A nanobody against the ribonuclease E inhibitor RraB

The surface covered by this nanobody, on RraB from Actinomycetes, had a largely hydrophobic helical face, strands rich in acidic and aromatic side chains, and an adjoining loop. Every structure here was predicted, and every change in binding was a model's estimate rather than a measurement.

The target sequence: MGWSLRTMLSRFDRRPIDPEERSPQLGLKYKDLMLLDAIQKQGGDLLAPRHVLHYLYFASSGAAARARDELVAAGWHAQARDPLSEYPDQWGVVAEQHDVVLEPDFVRTATDLMEAVAARGDGEYDGWEASA

The starting nanobody: QVQLVESGGGSVQAGGSLRLSCAASGSISSIATMAWFRQAPGKGREGVAVISLGTYYADAVKGRFTISQDNAKNTLYLQMNSLKPEDTAMYYCAAAKAVLLGKRLFSTDSYDYWGQGTQVTVSS

The predicted pose of the binder on its target:
Amino acid sequence: MGWSLRTMLSRFDRRPIDPEERSPQLGLKYKDLMLLDAIQKQGGDLLAPRHVLHYLYFASSGAAARARDELVAAGWHAQARDPLSEYPDQWGVVAEQHDVVLEPDFVRTATDLMEAVAARGDGEYDGWEASA
Amino acid sequence: QVQLVESGGGSVQAGGSLRLSCAASGSISSIATMAWFRQAPGKGREGVAVISLGTYYADAVKGRFTISQDNAKNTLYLQMNSLKPEDTAMYYCAAAKAVLLGKRLFSTDSYDYWGQGTQVTVSS
């Protein structure tokens, strides 16, 4: 059975939804469904291959380097980055994959991994983006 | 290519209001995030307000500024109320292809397109 983003999001029309709550149909957090909806509304075909990036931040360059290594071991192209100028005490990790389809299972597995990696390093998972 | 053209800047006394506009043209269907940044004399460019999945504001302007957009006119607005001399800056419209979240909302490096800016001067 294929999934429908419109059906998953139709519940937002009836009552307030906690963005951190998971959809029972797909196991995705509603904030990730909202992001998928925004990508599709931008004129994107969610079945098209995409470049996906995930952003994590840590309080030290050492924690960032260890998180990068975990993500590389998990099959991601990951780089540790110097802090953004606006957040000079937060060392970044960017994890990316190319030519992927934003299937619900992929998004759920990816975001769960990023949150776990962030938690192990006492860092923050700051979300993801995909180029259309 | 996307072009962004700001307007609506000017001089006002403290406590006054201004509304900035940013007209977007070109390949605007590729744009997912729009924002206002500002740069005061001698300072770096800083984020002011962003529309992405929601609306987001710098702490210094919360409650005083409102970002909005009119998709039919491809125009971004910044309503600035209760203006202070500290709000004096060149204000820039910015746009990104990505739906930005988190720290990227207020990072200049995350934005693909920039306007030329419009000056806002608030006198005491």
């Amino acid at each position: 059975m294929g999934w429908s983003l419109r059906t998953m999001l139709s519940r937002f029309d009836r009552r307030p939804i906690d963005p951190e709550e998971r959809s029972p149909q797909l196991g995705l957090k509603y904030k990730d469904l909202m992001l998928l909806d925004a990508i599709q509304k931008q004129g994107g075909d969610l079945l098209a291959p995409r470049h996906v990036l995930h952003y994590l931040y840590f309080a030290s360059s050492g924690a960032a380097a260890r998180a990068r290594d975990e993500l590389v071991a998990a099959g991601w192209h990951a780089q540790a980055r110097d802090p953004l100028s606006e957040y000079p005490d937060q060392w970044g990790v960017v994890a990316e994959q190319h030519d992927v389809v934003l299937e619900p299972d992929f998004v759920r597995t990816a975001t769960d991994l990023m949150e776990a990696v962030a938690a192990r390093g006492d860092g923050e998972y700051d979300g993801w983006e995909a180029s259309a | 290519q996307v072009q962004l053209v700001e307007s609506g800047g000017g001089s006002v006394q403290a406590g006054g209001s201004l509304r900035l506009s940013c007209a977007a043209s070109g390949s605007i269907s590729s744009i997912a995030t729009m924002a206002w940044f500002r740069q005061a004399p001698g300072k770096g460019r800083e984020g002011v307000a962003v529309i992405s999945l929601g609306t987001y504001y710098a702490d210094a302007v919360k409650g005083r500024f409102t970002i909005s957009q009119d998709n039919a006119k491809n125009t971004l607005y910044l309503q600035m109320n209760s203006l202070k001399p500290e709000d004096t800056a060149m204000y820039y419209c910015a746009a990104a292809k990505a739906v930005l979240l988190g720290k990227r909302l207020f990072s200049t490096d995350s934005y693909d397109y920039w306007g030329q800016g419009t000056q806002v001067t608030v006198s005491s």

Numbering ran sequentially along each chain, not by an antibody scheme. The binder's CDR1 and CDR2 loops met the target helix at Q42 and L35, while CDR3 reached from that helix across the strands to the loop. Each design was built on, and compared with, the best so far, called the template.

1. The first edit, G102S, replaced a CDR3 glycine that grazed target D126. It was predicted to be damaging. The serine packed against D126 and hydrogen-bonded to it, and other bonds appeared nearby, so the contacts did not explain the loss.

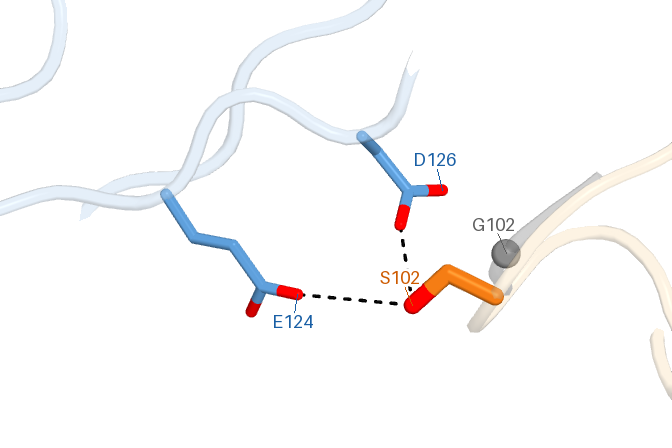
G102S is shown near target E124 and D126, with the old side chain gray, the new one orange and target residues blue. Dashes in these pictures mark polar contacts in a single prediction; a bond that most other predictions lack is treated as absent in the text.

2. In L100I+G102D+R104S, binder L100 and G102 had only brushed the target, whereas R104 had lain against target Y55 and formed a salt bridge with E129. The combination was predicted to be severely damaging. No reliable pose emerged. Removing a positive charge and adding a negative one probably suited the acidic strands poorly, though no edit was isolated.

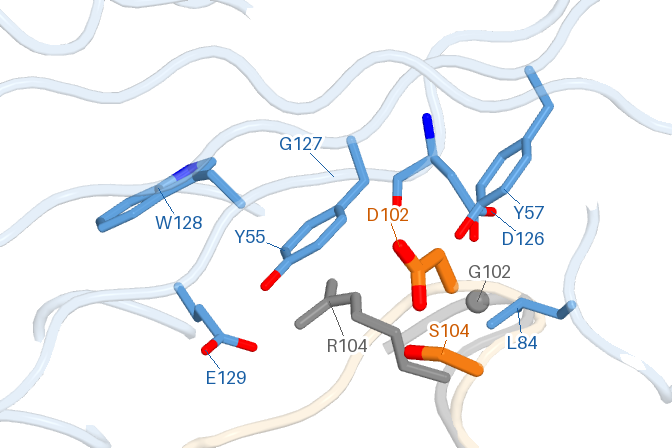
R104S and G102D are overlaid on the template's pose near target Y55, D126 and E129.

3. A32N enlarged a CDR1 alanine that lightly touched target Q42. The model judged it damaging. The asparagine packed against Q42, but binder S30 lost its backbone hydrogen bond there, suggesting that the added bulk disturbed the loop's fit.

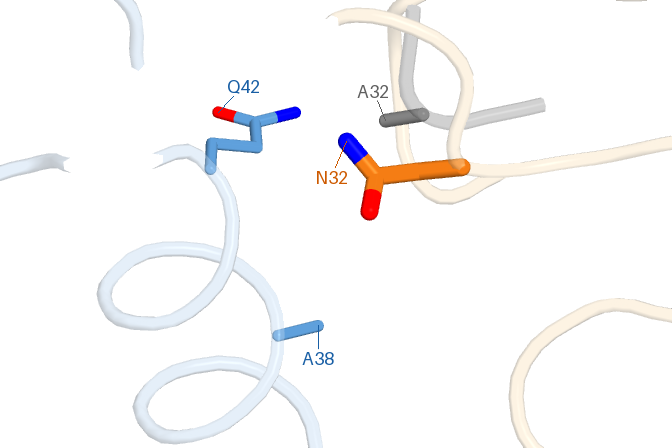
A32N is shown with target A38 and Q42.

4. S30G changed the CDR1 serine that made that backbone bond to target Q42. It was predicted to be tolerated, with binding about unchanged, and the template stayed. The bond disappeared, while binder S107 and T108 gained hydrogen bonds to target E86, perhaps in compensation.

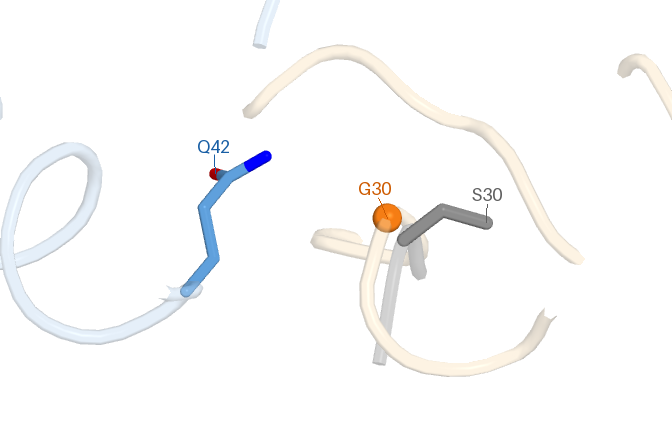
S30G is shown beside target Q42.

5. A98V altered a CDR3 alanine resting against target E129. This was predicted to be advantageous and became the template. Valine kept that contact and reached target S131, while binder R104 gained a hydrogen bond to target Y55. A small branched side chain plausibly filled spare room along the strand.

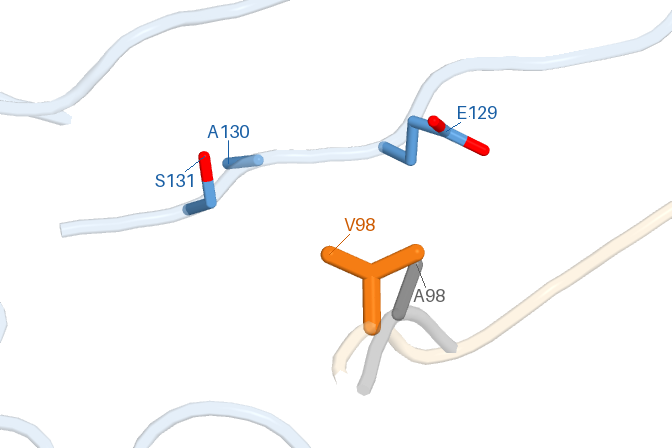
A98V is shown with target E129, A130 and S131.

6. L101T replaced a CDR3 leucine that skimmed target L35, D126 and W128. Predicted to be advantageous, it was carried forward. Threonine itself made only light contact, but binder V99 now packed against target A38, and binder K103 stopped packing on Q90. The smaller, polar residue may have let the loop settle better.

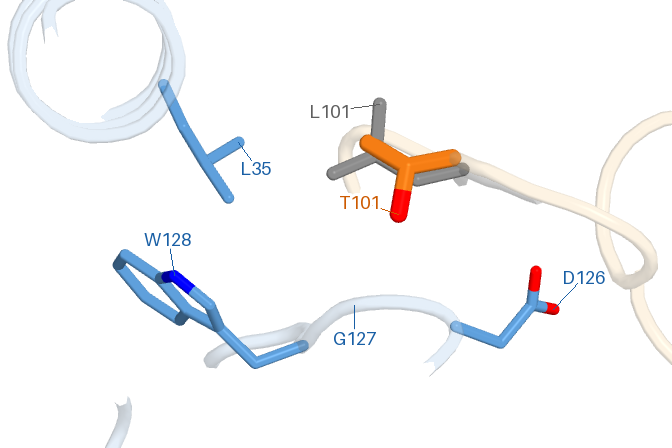
L101T is shown among target L35, D126, G127 and W128.

7. S29D+K103V+R104N spanned CDR1 and CDR3. Binder S29 had grazed target Q42; K103 had lain against target Y57, Y87 and D126 and formed a salt bridge with E124; R104 had engaged Y55 and E129. The predicted effect was severely damaging. The model could not place the binder with confidence, probably because both positive partners for the acidic strands were gone.

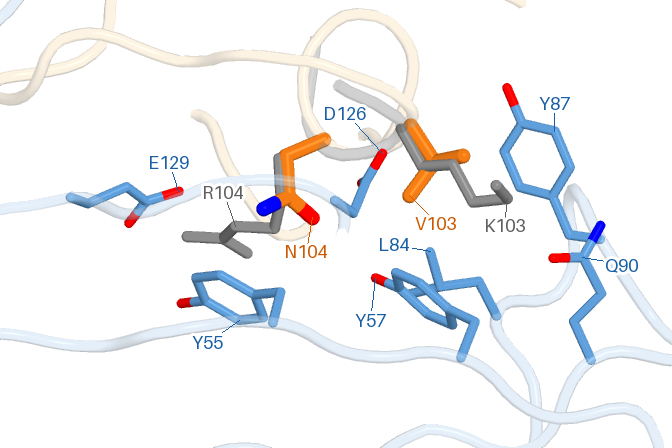
K103V and R104N are overlaid on the template's pose near target Y55, Y57, Y87, D126 and E129.

8. V98H+G102K+R104Y changed the CDR3 valine against target E129 and S131, the glycine near D126, and the arginine paired with E129. It was predicted to be heavily damaging. With no trustworthy pose the cause was uncertain, but a new lysine nearby did not rescue a design lacking R104.

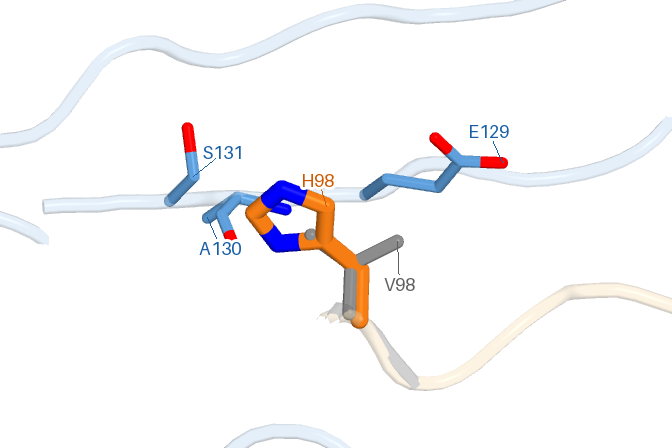
V98H is overlaid on the template's pose beside target E129, A130 and S131.

9. F106Y added a hydroxyl to a CDR3 ring that scarcely reached target E86. The edit was predicted to be tolerated, without gain, and was not kept. The pose shifted, yet tyrosine only brushed target E86 and Y87, consistent with a peripheral position.

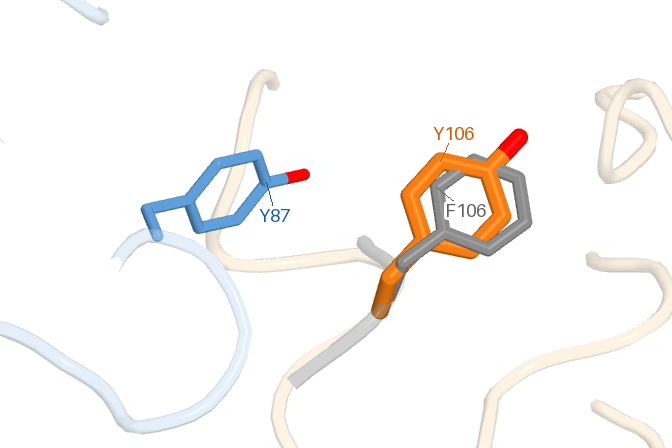
F106Y is shown beside target Y87.

10. In A32D+V98L+T101I, binder A32 had by now been packing against target Q42, V98 against E129 and S131, and T101 had skimmed D126 through W128. Together the edits were predicted to be strongly damaging. Aspartate hydrogen-bonded to Q42, leucine kept valine's partners and isoleucine packed on G127 and W128, while binder S30 lost its backbone bond. Crowding was possible, but the contacts hardly explained so large a drop.

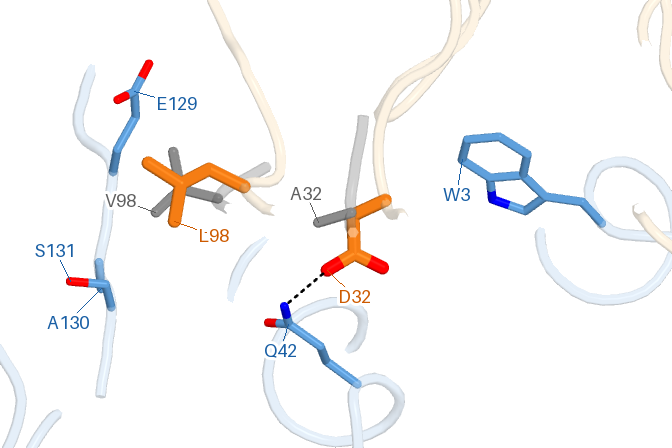
V98L and A32D are shown with target Q42, E129 and S131.

11. L53V+V98L+S107G altered binder residues that lay against target L35, the E129 and S131 pair, and L84, respectively. The prediction was a damaging change. V53 added target M34, but glycine gave up L84, and binder K97 lost its backbone bond to Q42. Leucine at 98 again reached nothing new and may have been too large, though it was never tried alone.

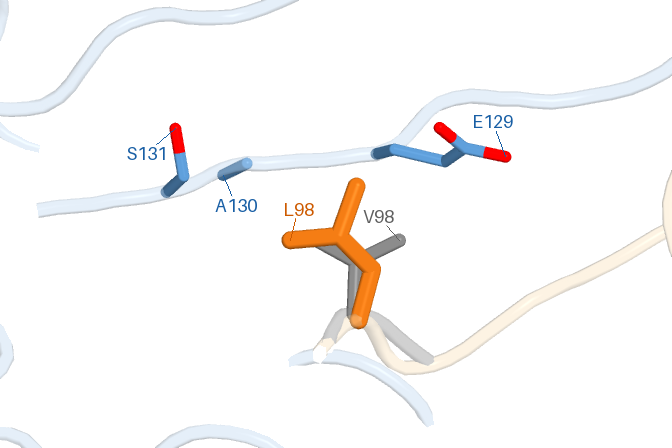
V98L is shown against target E129, A130 and S131.

12. A32L+L53V+V99Q changed binder residues facing the target helix: A32 on Q42, L53 on L35, and V99 on L35 and A38. This design was predicted to be damaging. Those contacts survived, but binder S30 and K97 lost their backbone bonds to Q42. Bulk at 32, or a polar amide on a hydrophobic patch, could have been responsible.

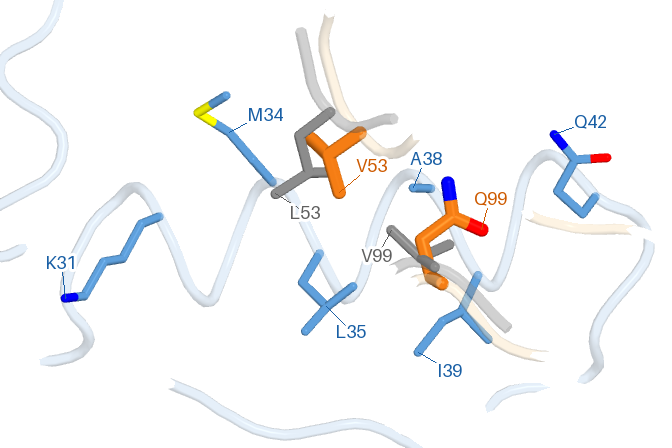
V99Q and L53V are shown with target M34, L35, A38 and I39.

13. S29T added a methyl group to a CDR1 serine at the fringe of target Q42. It was predicted to be tolerated and essentially neutral, leaving the template in place. Threonine stayed just as marginal, so the methyl probably had little to touch.

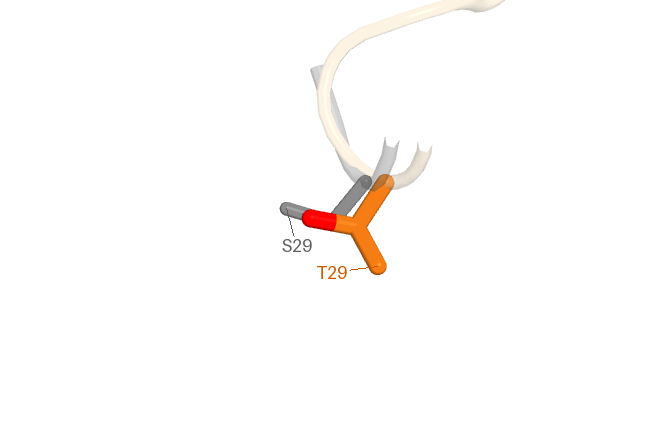
S29T is shown with no target residue close enough to draw.

14. V99F+G102Q+K103R changed the CDR3 valine on target L35 and A38, the glycine near D126, and the lysine paired with E124. The set was predicted to be advantageous and became the template. Phenylalanine extended the helix contact to I39 and Q42, Q102 made a backbone hydrogen bond to D126, and arginine formed salt bridges with both E124 and D126. Binder I31 gained a backbone bond to Q42 as K97 lost its own. Wider hydrophobic cover and arginine's broad charged group may both have helped, but their shares could not be separated.

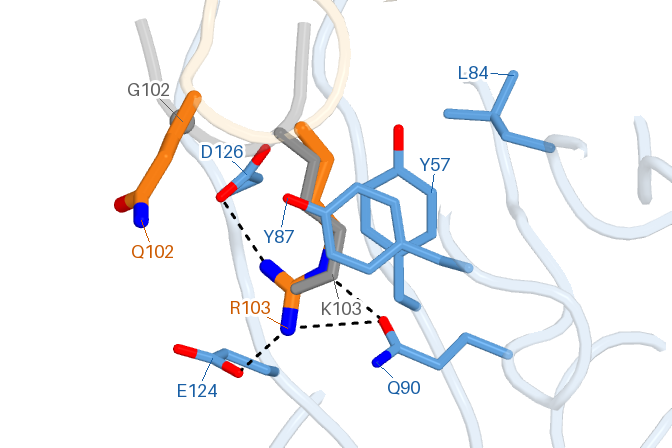
K103R and G102Q are shown with target Y57, Y87, Q90, E124 and D126.

15. S30W+F99M+R103W replaced the binder's serine bonded to target Q42, its ring on the helix, and its arginine bridging E124 and D126. The result was predicted to be severely damaging. W30 lost the backbone bond, and methionine packed only on L35. W103 kept the tyrosine contacts and hydrogen-bonded to E124 but made no salt bridge. Lost charge pairing and reduced helix cover probably both contributed.

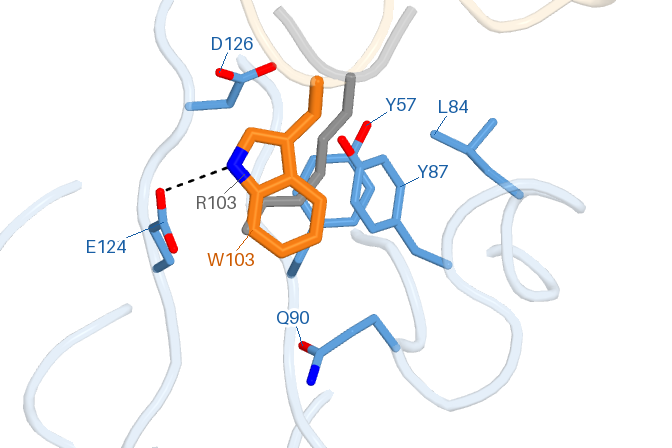
R103W is shown with target Y57, Y87, Q90, E124 and D126.

The best was design 14, carrying A98V+V99F+L101T+G102Q+K103R, with a confidently modelled interface and far better predicted binding than the start.

Its sequence: QVQLVESGGGSVQAGGSLRLSCAASGSISSIATMAWFRQAPGKGREGVAVISLGTYYADAVKGRFTISQDNAKNTLYLQMNSLKPEDTAMYYCAAAKVFLTQRRLFSTDSYDYWGQGTQVTVSS

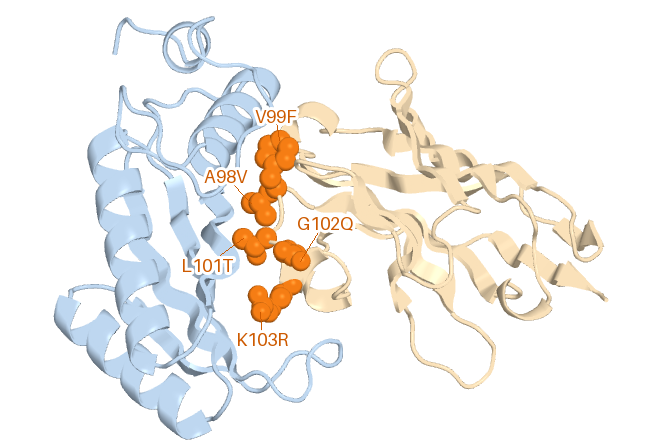
The final complex is shown with the target pale blue, the binder pale orange and side chains differing from the start as orange spheres.

The predictions favored an interface carried by CDR3. On the acidic strands they favored long, positive side chains at binder 103 and 104, pairing with target E124, D126 and E129 while lying against tyrosines. Compact residues suited binder 98 and 101: valine against target E129 and S131, and threonine, which finally lay along D126 to E129 and hydrogen-bonded to E129. On the helix, the best design placed an aromatic ring at binder 99 and leucine at 53, with CDR1 backbone bonds to target Q42. The predictions argued against enlarging binder A32 and, on the evidence of combined edits only, against exceeding valine's size at 98 or removing the positive charge at 103 or 104.